Reshaping a nanobody against a LigA-related protein

The target is a DNA ligase LigA-related protein from Heyndrickxia sporothermodurans, possibly a single domain of it: MKSPDEIKTLIKRRRRQLTVHSFGYYRLNDNIIDDHTFDKWSNELVQLQQEYPELAKQVELHEYFESFDGSTGFDLPTHLPWVADVWYKLKRYMKEEV

The starting nanobody, numbered sequentially along its chain, is: EVQLVESGGGLVQPGGSLRLSCAASGFPFRFYGMSWVRQAPGKGLEWVSYIRANGKYTNYADSVKGRFTISRDNSKNTLYLQMNSLRAEDTASYYCARVGALSGRPNVWGQGTLVTVSS

The two are predicted to dock like this:
Amino acid sequence: MKSPDEIKTLIKRRRRQLTVHSFGYYRLNDNIIDDHTFDKWSNELVQLQQEYPELAKQVELHEYFESFDGSTGFDLPTHLPWVADVWYKLKRYMKEEV
Amino acid sequence: EVQLVESGGGLVQPGGSLRLSCAASGFPFRFYGMSWVRQAPGKGLEWVSYIRANGKYTNYADSVKGRFTISRDNSKNTLYLQMNSLRAEDTASYYCARVGALSGRPNVWGQGTLVTVSS
Repeated sequence: MKSPDEIKTLIKRRRRQLTVHSFGYYRLNDNIIDDHTFDKWSNELVQLQQEYPELAKQVELHEYFESFDGSTGFDLPTHLPWVADVWYKLKRYMKEEV
Repeated sequence: EVQLVESGGGLVQPGGSLRLSCAASGFPFRFYGMSWVRQAPGKGLEWVSYIRANGKYTNYADSVKGRFTISRDNSKNTLYLQMNSLRAEDTASYYCARVGALSGRPNVWGQGTLVTVSS
């Protein structure tokens, strides 16, 4: 059983993950993760937001995700300045593991 | 086992109508955008139509706009394609496809249902 803080942390992580990987794909035509992983995260987020709508309202990016239905990452807020920074940190991490 | 099973194809005269169904199972259908894609004999795949998971956005290839209507019933895990004013060039195998949220491309396909438009 997960606490409210654990639920909010997971919602935040999924919102950020989906936004960052949408940036890489739609703005750079590049991707670190496959469709299956992205879909899994999308499904989890939609489920969490439906099960815990009051907690979801308390998490950052809510205004961008309240209408998110899981079908596409195309309209996610990839324009936010921190998104590119996180993407390039992830790409650097992937290069160092190889 | 993720499955998409199309039905409703058959032989129809030009100007006629058909309704295709696609029964989905093994995944949370309500969270996925869905498409219809067709393949005419001897031709490549042609995207036909797309619908969002919540059903509130649809899009169509120019070749079928105004004649075809995509819809879904999430309570029945079913996707539909209403085809009106059929033409000989609509003859094809029609495939139901689950669309990946990142790529926007099909990642699960049905086996297809044949539509033949002929006098």

All the structures and binding effects described here are computed, and none has been measured.

1. With F31Y+N54F, the modelled interaction gets much weaker than in the starting design, our first reference. There, binder F31 in CDR1 rests against target helix residues N43, V46 and Q47, while binder N54 in CDR2 hydrogen-bonds to target D69. Phenylalanine cannot reproduce the asparagine's side-chain bond, a possible cause, but the mutant has no reliable placement to inspect.

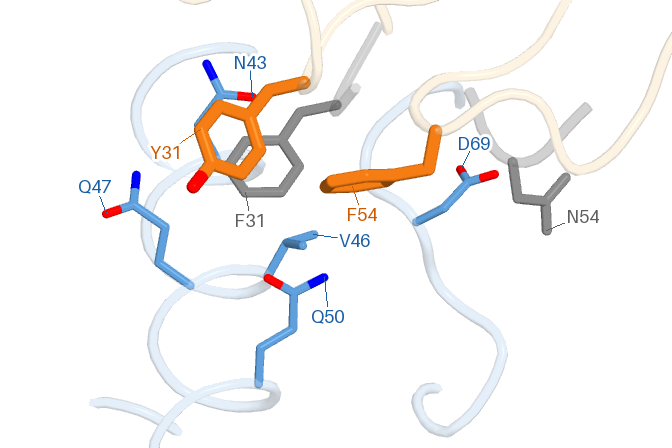
F31Y+N54F near target N43, V46, Q47, Q50 and D69, with old side chains in gray, new ones in orange and target residues in blue. Dashes in these pictures mark polar contacts in a single prediction; the text counts only contacts that most of the models share.

2. G33A+A101T+S103T is predicted to be beneficial and becomes the reference. In CDR3, binder T101 keeps alanine's contacts with target F38 and T72, reaches S42, G70 and S71, and hydrogen-bonds to the G70 backbone. Binder A33 in CDR1 settles against target S71, position 103 trades bonds to target D35 for contact with Y25, and binder R52 moves its salt bridge from target D75 to D69. The slightly larger side chains may fill spare room, though their contributions cannot be separated here.

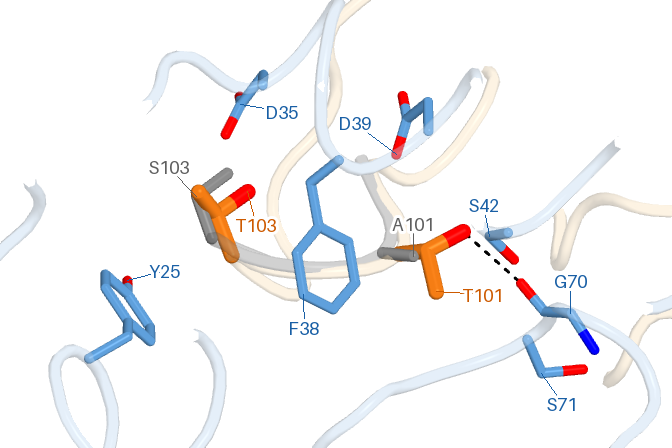
A101T+S103T with target Y25, D35, F38, D39, S42, G70 and S71.

3. G100S, in CDR3, is predicted to be neutral. Glycine only grazes the target, whereas serine lies against target D35 and hydrogen-bonds to D39. Binder L102 picks up contacts with both aspartates, but binder N107 shifts its hydrogen bond from D39 to D35. The gains may be offset by this reshuffling, and the reference stays.

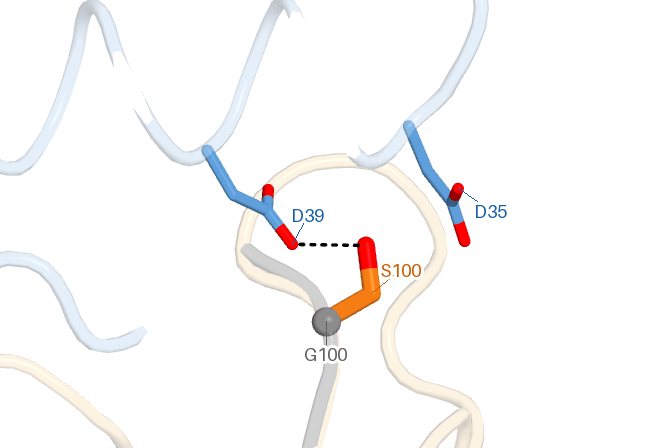
G100S beside target D35 and D39.

4. P28L+R52A+L102Y is predicted to diminish binding sharply. The mutant cannot be docked with confidence, so the clues come from the reference. Alanine cannot keep binder R52's salt bridge to target D69, and tyrosine may be too large where binder L102 nestles against target Y25 and F38. Binder P28 only brushes target N43, although proline may help shape CDR1.

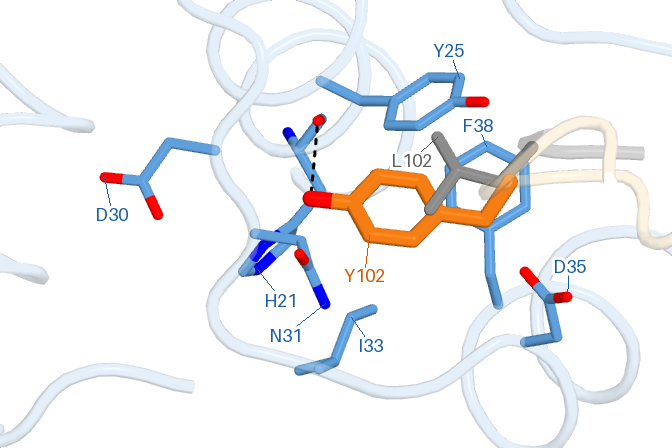
L102Y among target H21, Y25, D30, N31, I33, D35 and F38.

5. For R30A+N107I, the predicted effect is strongly negative, leaving no dependable model of the complex. Binder R30 in CDR1 is only loosely near target Q50 and D69, but binder N107 in CDR3 hydrogen-bonds to target D39. Isoleucine offers that carboxylate no polar partner, making it the likelier culprit.

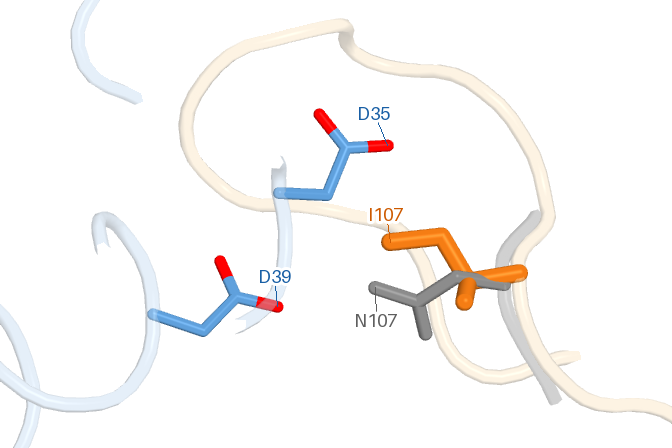
N107I beside target D35 and D39.

6. Y32Q is predicted to boost binding, and this mutant takes over as the reference. The CDR1 tyrosine touches target D39 and N43 and hydrogen-bonds to N43; glutamine lets go of N43 and bonds to D39. Elsewhere, binder F31 reaches target Q50, while binder R98 and N107 gain hydrogen bonds to target H36 and D35, respectively. A slimmer donor plausibly lets the loops sit better along the helix.

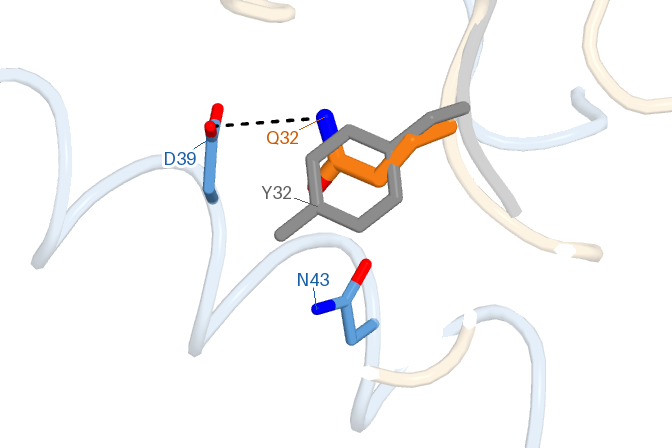
Y32Q with target D39 and N43.

7. P28F+R98S is predicted to be very damaging. In the reference, binder P28 leans on target N43, and binder R98 in CDR3 hydrogen-bonds to target H36 and forms a salt bridge with D39. Serine has neither arginine's reach nor its charge, and phenylalanine could crowd the helix. With no trustworthy complex to examine, either explanation remains open.

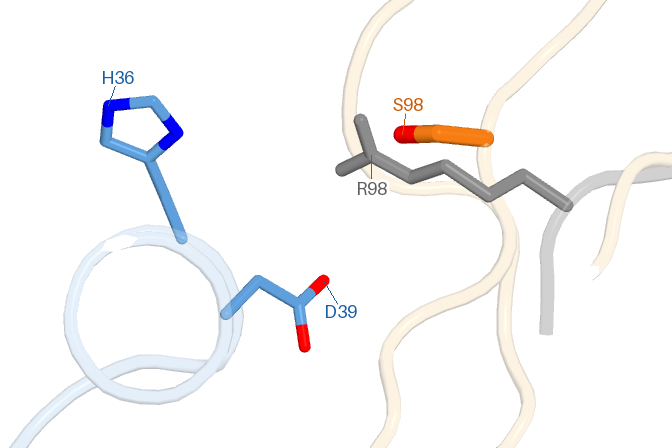
R98S near target H36 and D39.

8. R30S is predicted to be tolerated, with no real gain, so the reference is unchanged. The arginine's hydrogen bond to target Q47 disappears, and serine merely skims target D69. That bond seems dispensable, which adds to the suspicion that N107I causes the trouble in mutant 5.

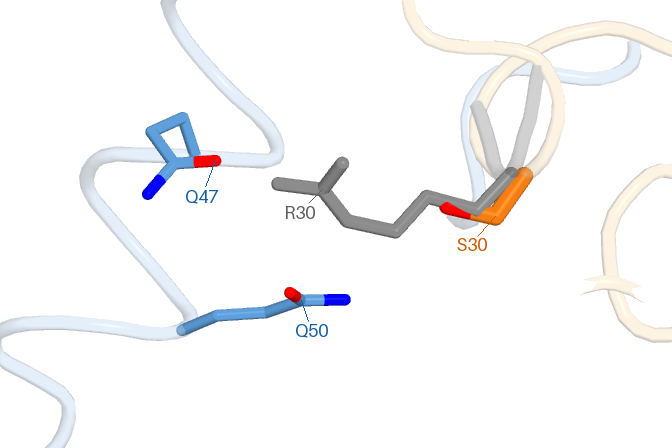
R30S near target Q47 and Q50.

9. The modelled interaction gets far weaker with R52N+R98S, and no convincing binding arrangement emerges. Binder R52 in CDR2 normally pairs with target D69 and lies against S71, while binder R98 pairs with target D39. Replacing both with shorter, uncharged residues probably costs the charge complementarity at both sites, though neither swap is tested alone.

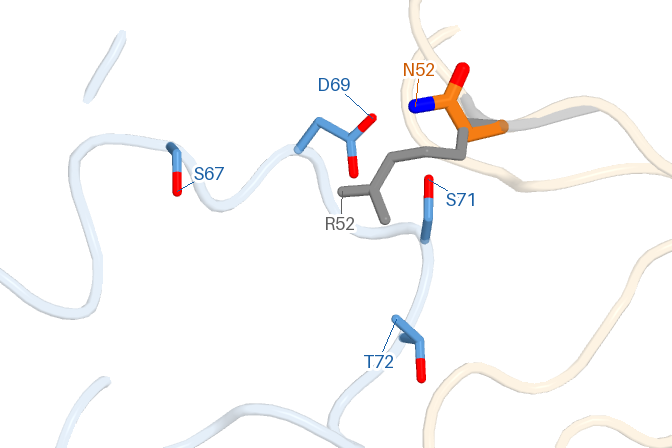
R52N, laid onto the earlier design's pose, with target S67, D69, S71 and T72.

10. T103W is predicted to be highly deleterious. Threonine at this CDR3 position sits against target Y25, and the tryptophan mutant finds no secure placement. An aromatic neighbor might seem to invite another ring, but both serine and threonine are accommodated here, suggesting that the indole is simply too bulky.

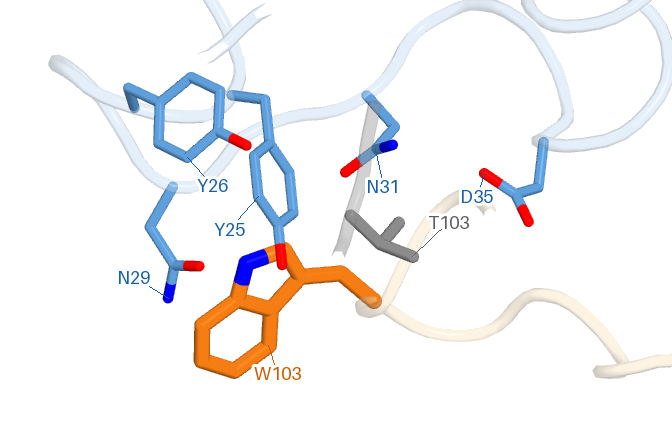
T103W, overlaid on the earlier design's pose, with target Y25, Y26, N29, N31 and D35.

11. F31S is predicted to diminish binding severely. The phenylalanine spreads across target N43, V46, Q47 and Q50, covering successive turns of a helix. Serine is too small and polar to replace that surface, which probably explains why this lone swap leaves the binder without a credible position on the target.

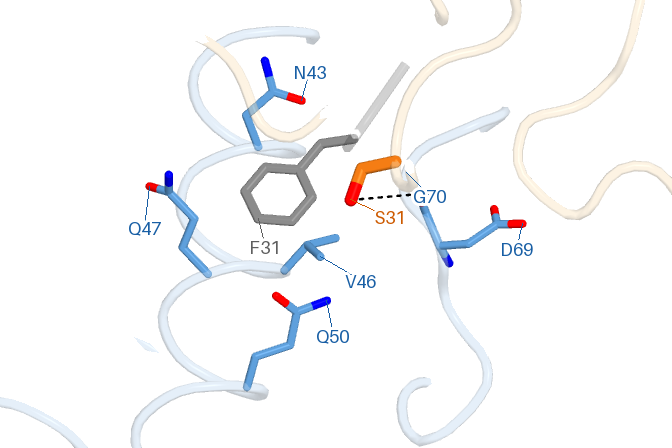
F31S with target N43, V46, Q47, Q50, D69 and G70.

12. V108I leaves the modelled interaction essentially unchanged. Valine, at the end of CDR3, hardly reaches target H36, and isoleucine's extra carbon brings it into firmer contact. This peripheral touch apparently adds little, and the swap is not carried forward.

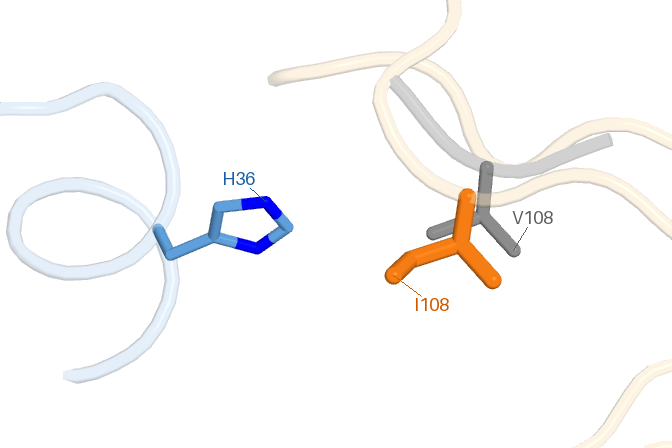
V108I beside target H36.

13. G100N+N107L has a large negative predicted effect, and the mutant's placement is uncertain. Binder N107 now hydrogen-bonds to target D35 and D39 and touches H36; leucine is similar in size but cannot make those bonds. Asparagine at binder position 100 may also crowd the aspartates, which glycine only grazes.

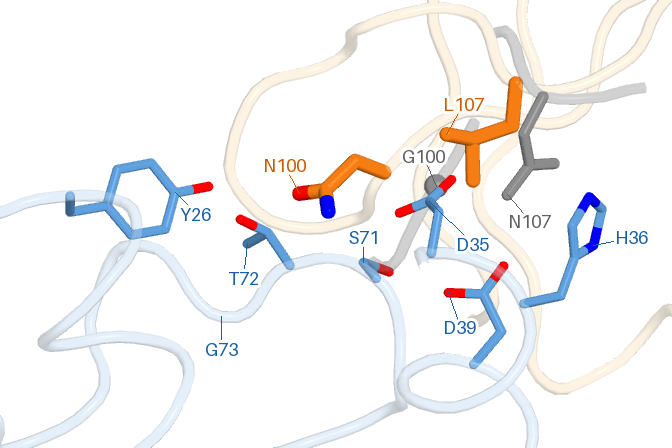
G100N+N107L, laid onto the earlier design's pose, with target Y26, D35, H36, D39, S71, T72 and G73.

14. Q32Y+T101A, which restores two starting residues, is predicted to be strongly deleterious. Binder Y32 returns to target N43 and lacks glutamine's bond to D39. Binder A101 keeps backbone bonds to target D39 and G73 but gives up threonine's contacts with S42, F68, G70 and S71. Binder F31 also loses target Q50, and binder R98 its bond to target H36. The drop exceeds the gain from Y32Q alone, suggesting that T101 matters in its own right.

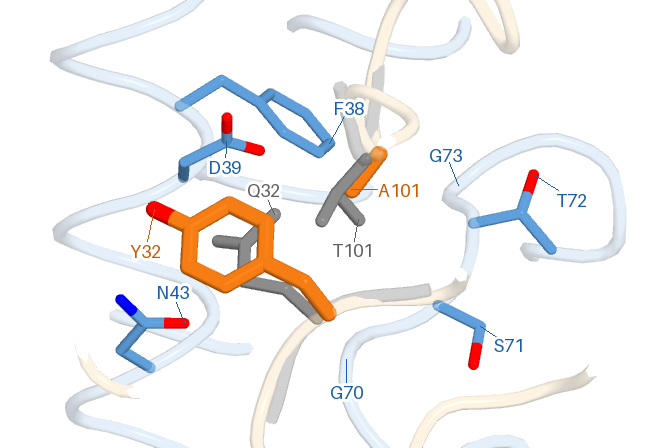
Q32Y+T101A with target F38, D39, N43, G70, S71, T72 and G73.

15. With L102T+N107R+V108I, the modelled interaction weakens drastically and no clear docking survives. V108I is neutral alone, which points to the other swaps. Threonine may fall short of binder L102's contacts with target S22, Y25 and F38. Arginine has a suitable charge for target D35 and D39, but may be too long for the space binder N107 occupies.

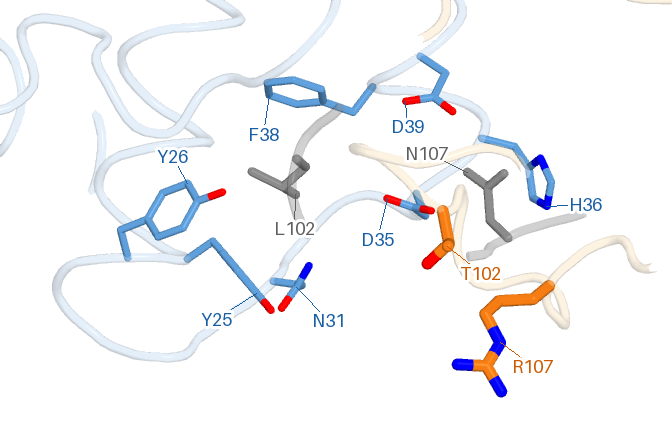
L102T+N107R, overlaid on the earlier design's pose, with target Y25, Y26, N31, D35, H36, F38 and D39.

16. F31Y+R98K+N107D is predicted to diminish binding. Binder Y31 keeps most of phenylalanine's helix contacts and hydrogen-bonds to target Q50, hinting that N54F is the greater problem in mutant 1. Binder K98 retains the salt bridge to target D39 but loses the bond to H36. Binder D107 gives up asparagine's hydrogen bonds and puts a negative charge close to target D39, a plausible source of repulsion.

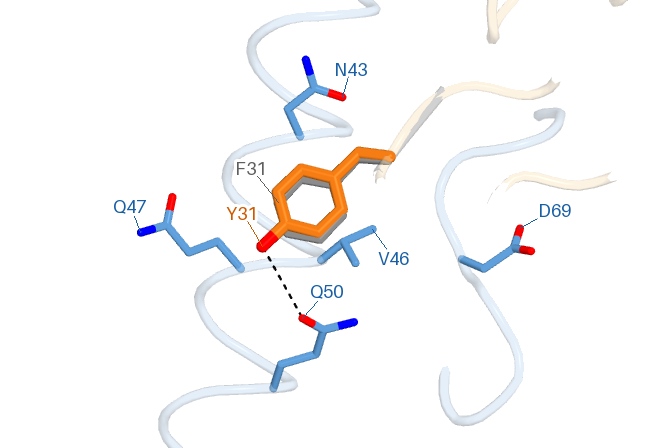
F31Y with target N43, V46, Q47, Q50 and D69.

17. K56I+G100S is predicted to be advantageous and becomes the new reference. Binder S100 again meets target D35 and hydrogen-bonds to D39, and binder L102 gains contacts with both, while binder T101 loses its side-chain bond to D39. Neither lysine nor isoleucine at CDR2 position 56 steadily contacts the target. Since G100S alone is neutral in an earlier background, the contacts do not settle which swap is responsible.

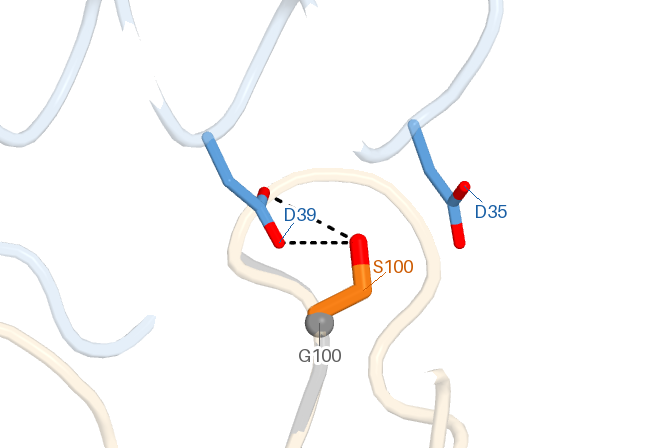
G100S next to target D35 and D39.

18. For A53G+S100H, the predicted effect is heavily negative, with no reliable complex. Binder A53 in CDR2 touches target D69 and makes a backbone bond to S71; glycine removes its methyl group and may loosen the loop. Histidine may also be too large for the spot where binder S100 meets target D35 and D39.

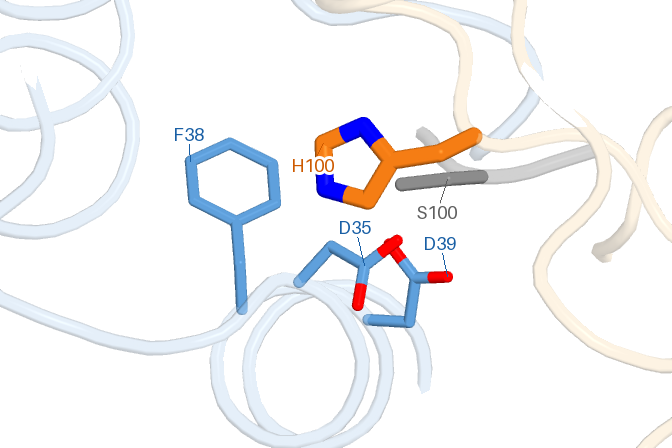
S100H, laid onto the earlier design's pose, with target D35, F38 and D39.

19. S100G+L102Y+G104A is predicted to be severely damaging, and the binder's position becomes uncertain. Glycine removes binder S100's bond to target D39, though earlier references manage without it. As in mutant 4, tyrosine may overfill the space binder L102 occupies against target Y25 and F38. Binder G104 scarcely meets target Y26, but alanine there could restrict how CDR3 bends.

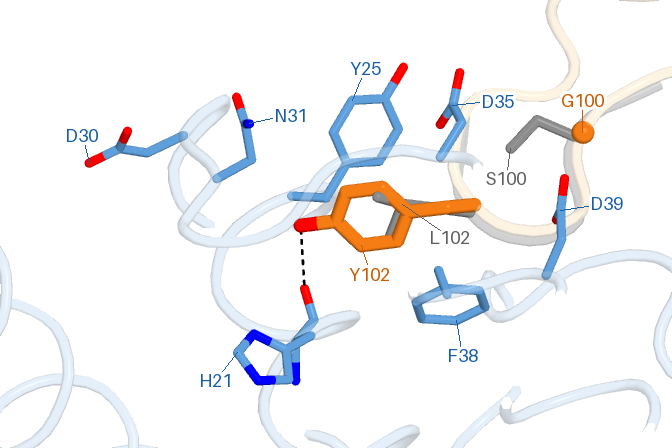
S100G+L102Y with target H21, Y25, D30, N31, D35, F38 and D39.

The best design overall is mutant 17, which carries Y32Q+G33A+K56I+G100S+A101T+S103T. Its interface is modelled with confidence, and it is predicted to bind far better than the starting nanobody.

Its sequence is: EVQLVESGGGLVQPGGSLRLSCAASGFPFRFQAMSWVRQAPGKGLEWVSYIRANGIYTNYADSVKGRFTISRDNSKNTLYLQMNSLRAEDTASYYCARVSTLTGRPNVWGQGTLVTVSS

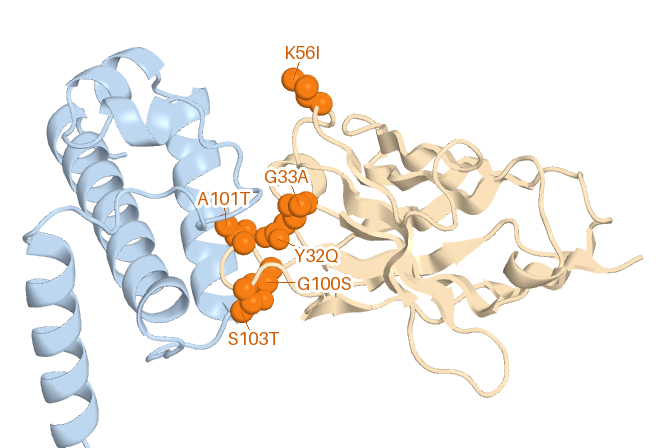
The whole final complex, with the target in pale blue, the binder in pale orange and side chains that differ from the start as orange spheres.

So what does this target want? The predictions favor polar, mostly compact partners around its acidic D35 and D39: glutamine at binder position 32, asparagine at 107, and serine or glycine at 100, with binder R98 supplying a positive charge. They favor threonine at binder position 101, spanning target F38 and S42 and the loop from F68 to G73. That loop also meets binder A33, A53, N54 and R52, the last pairing its charge with target D69.

On either side, the models favor a well-sized hydrophobic contact: an aromatic ring at binder position 31 over target N43, V46, Q47 and Q50, and leucine at 102 against target Y25 and F38, with a small neighbor at 103. Binder positions 30 and 108 have some freedom.

The clearest things to avoid are shrinking binder F31 to serine and placing tryptophan at 103. On evidence from combined swaps only, the predictions also disfavor losing binder R52 or R98, enlarging position 100 beyond serine, putting tyrosine at 102, and replacing N107 with a hydrophobic or charged residue.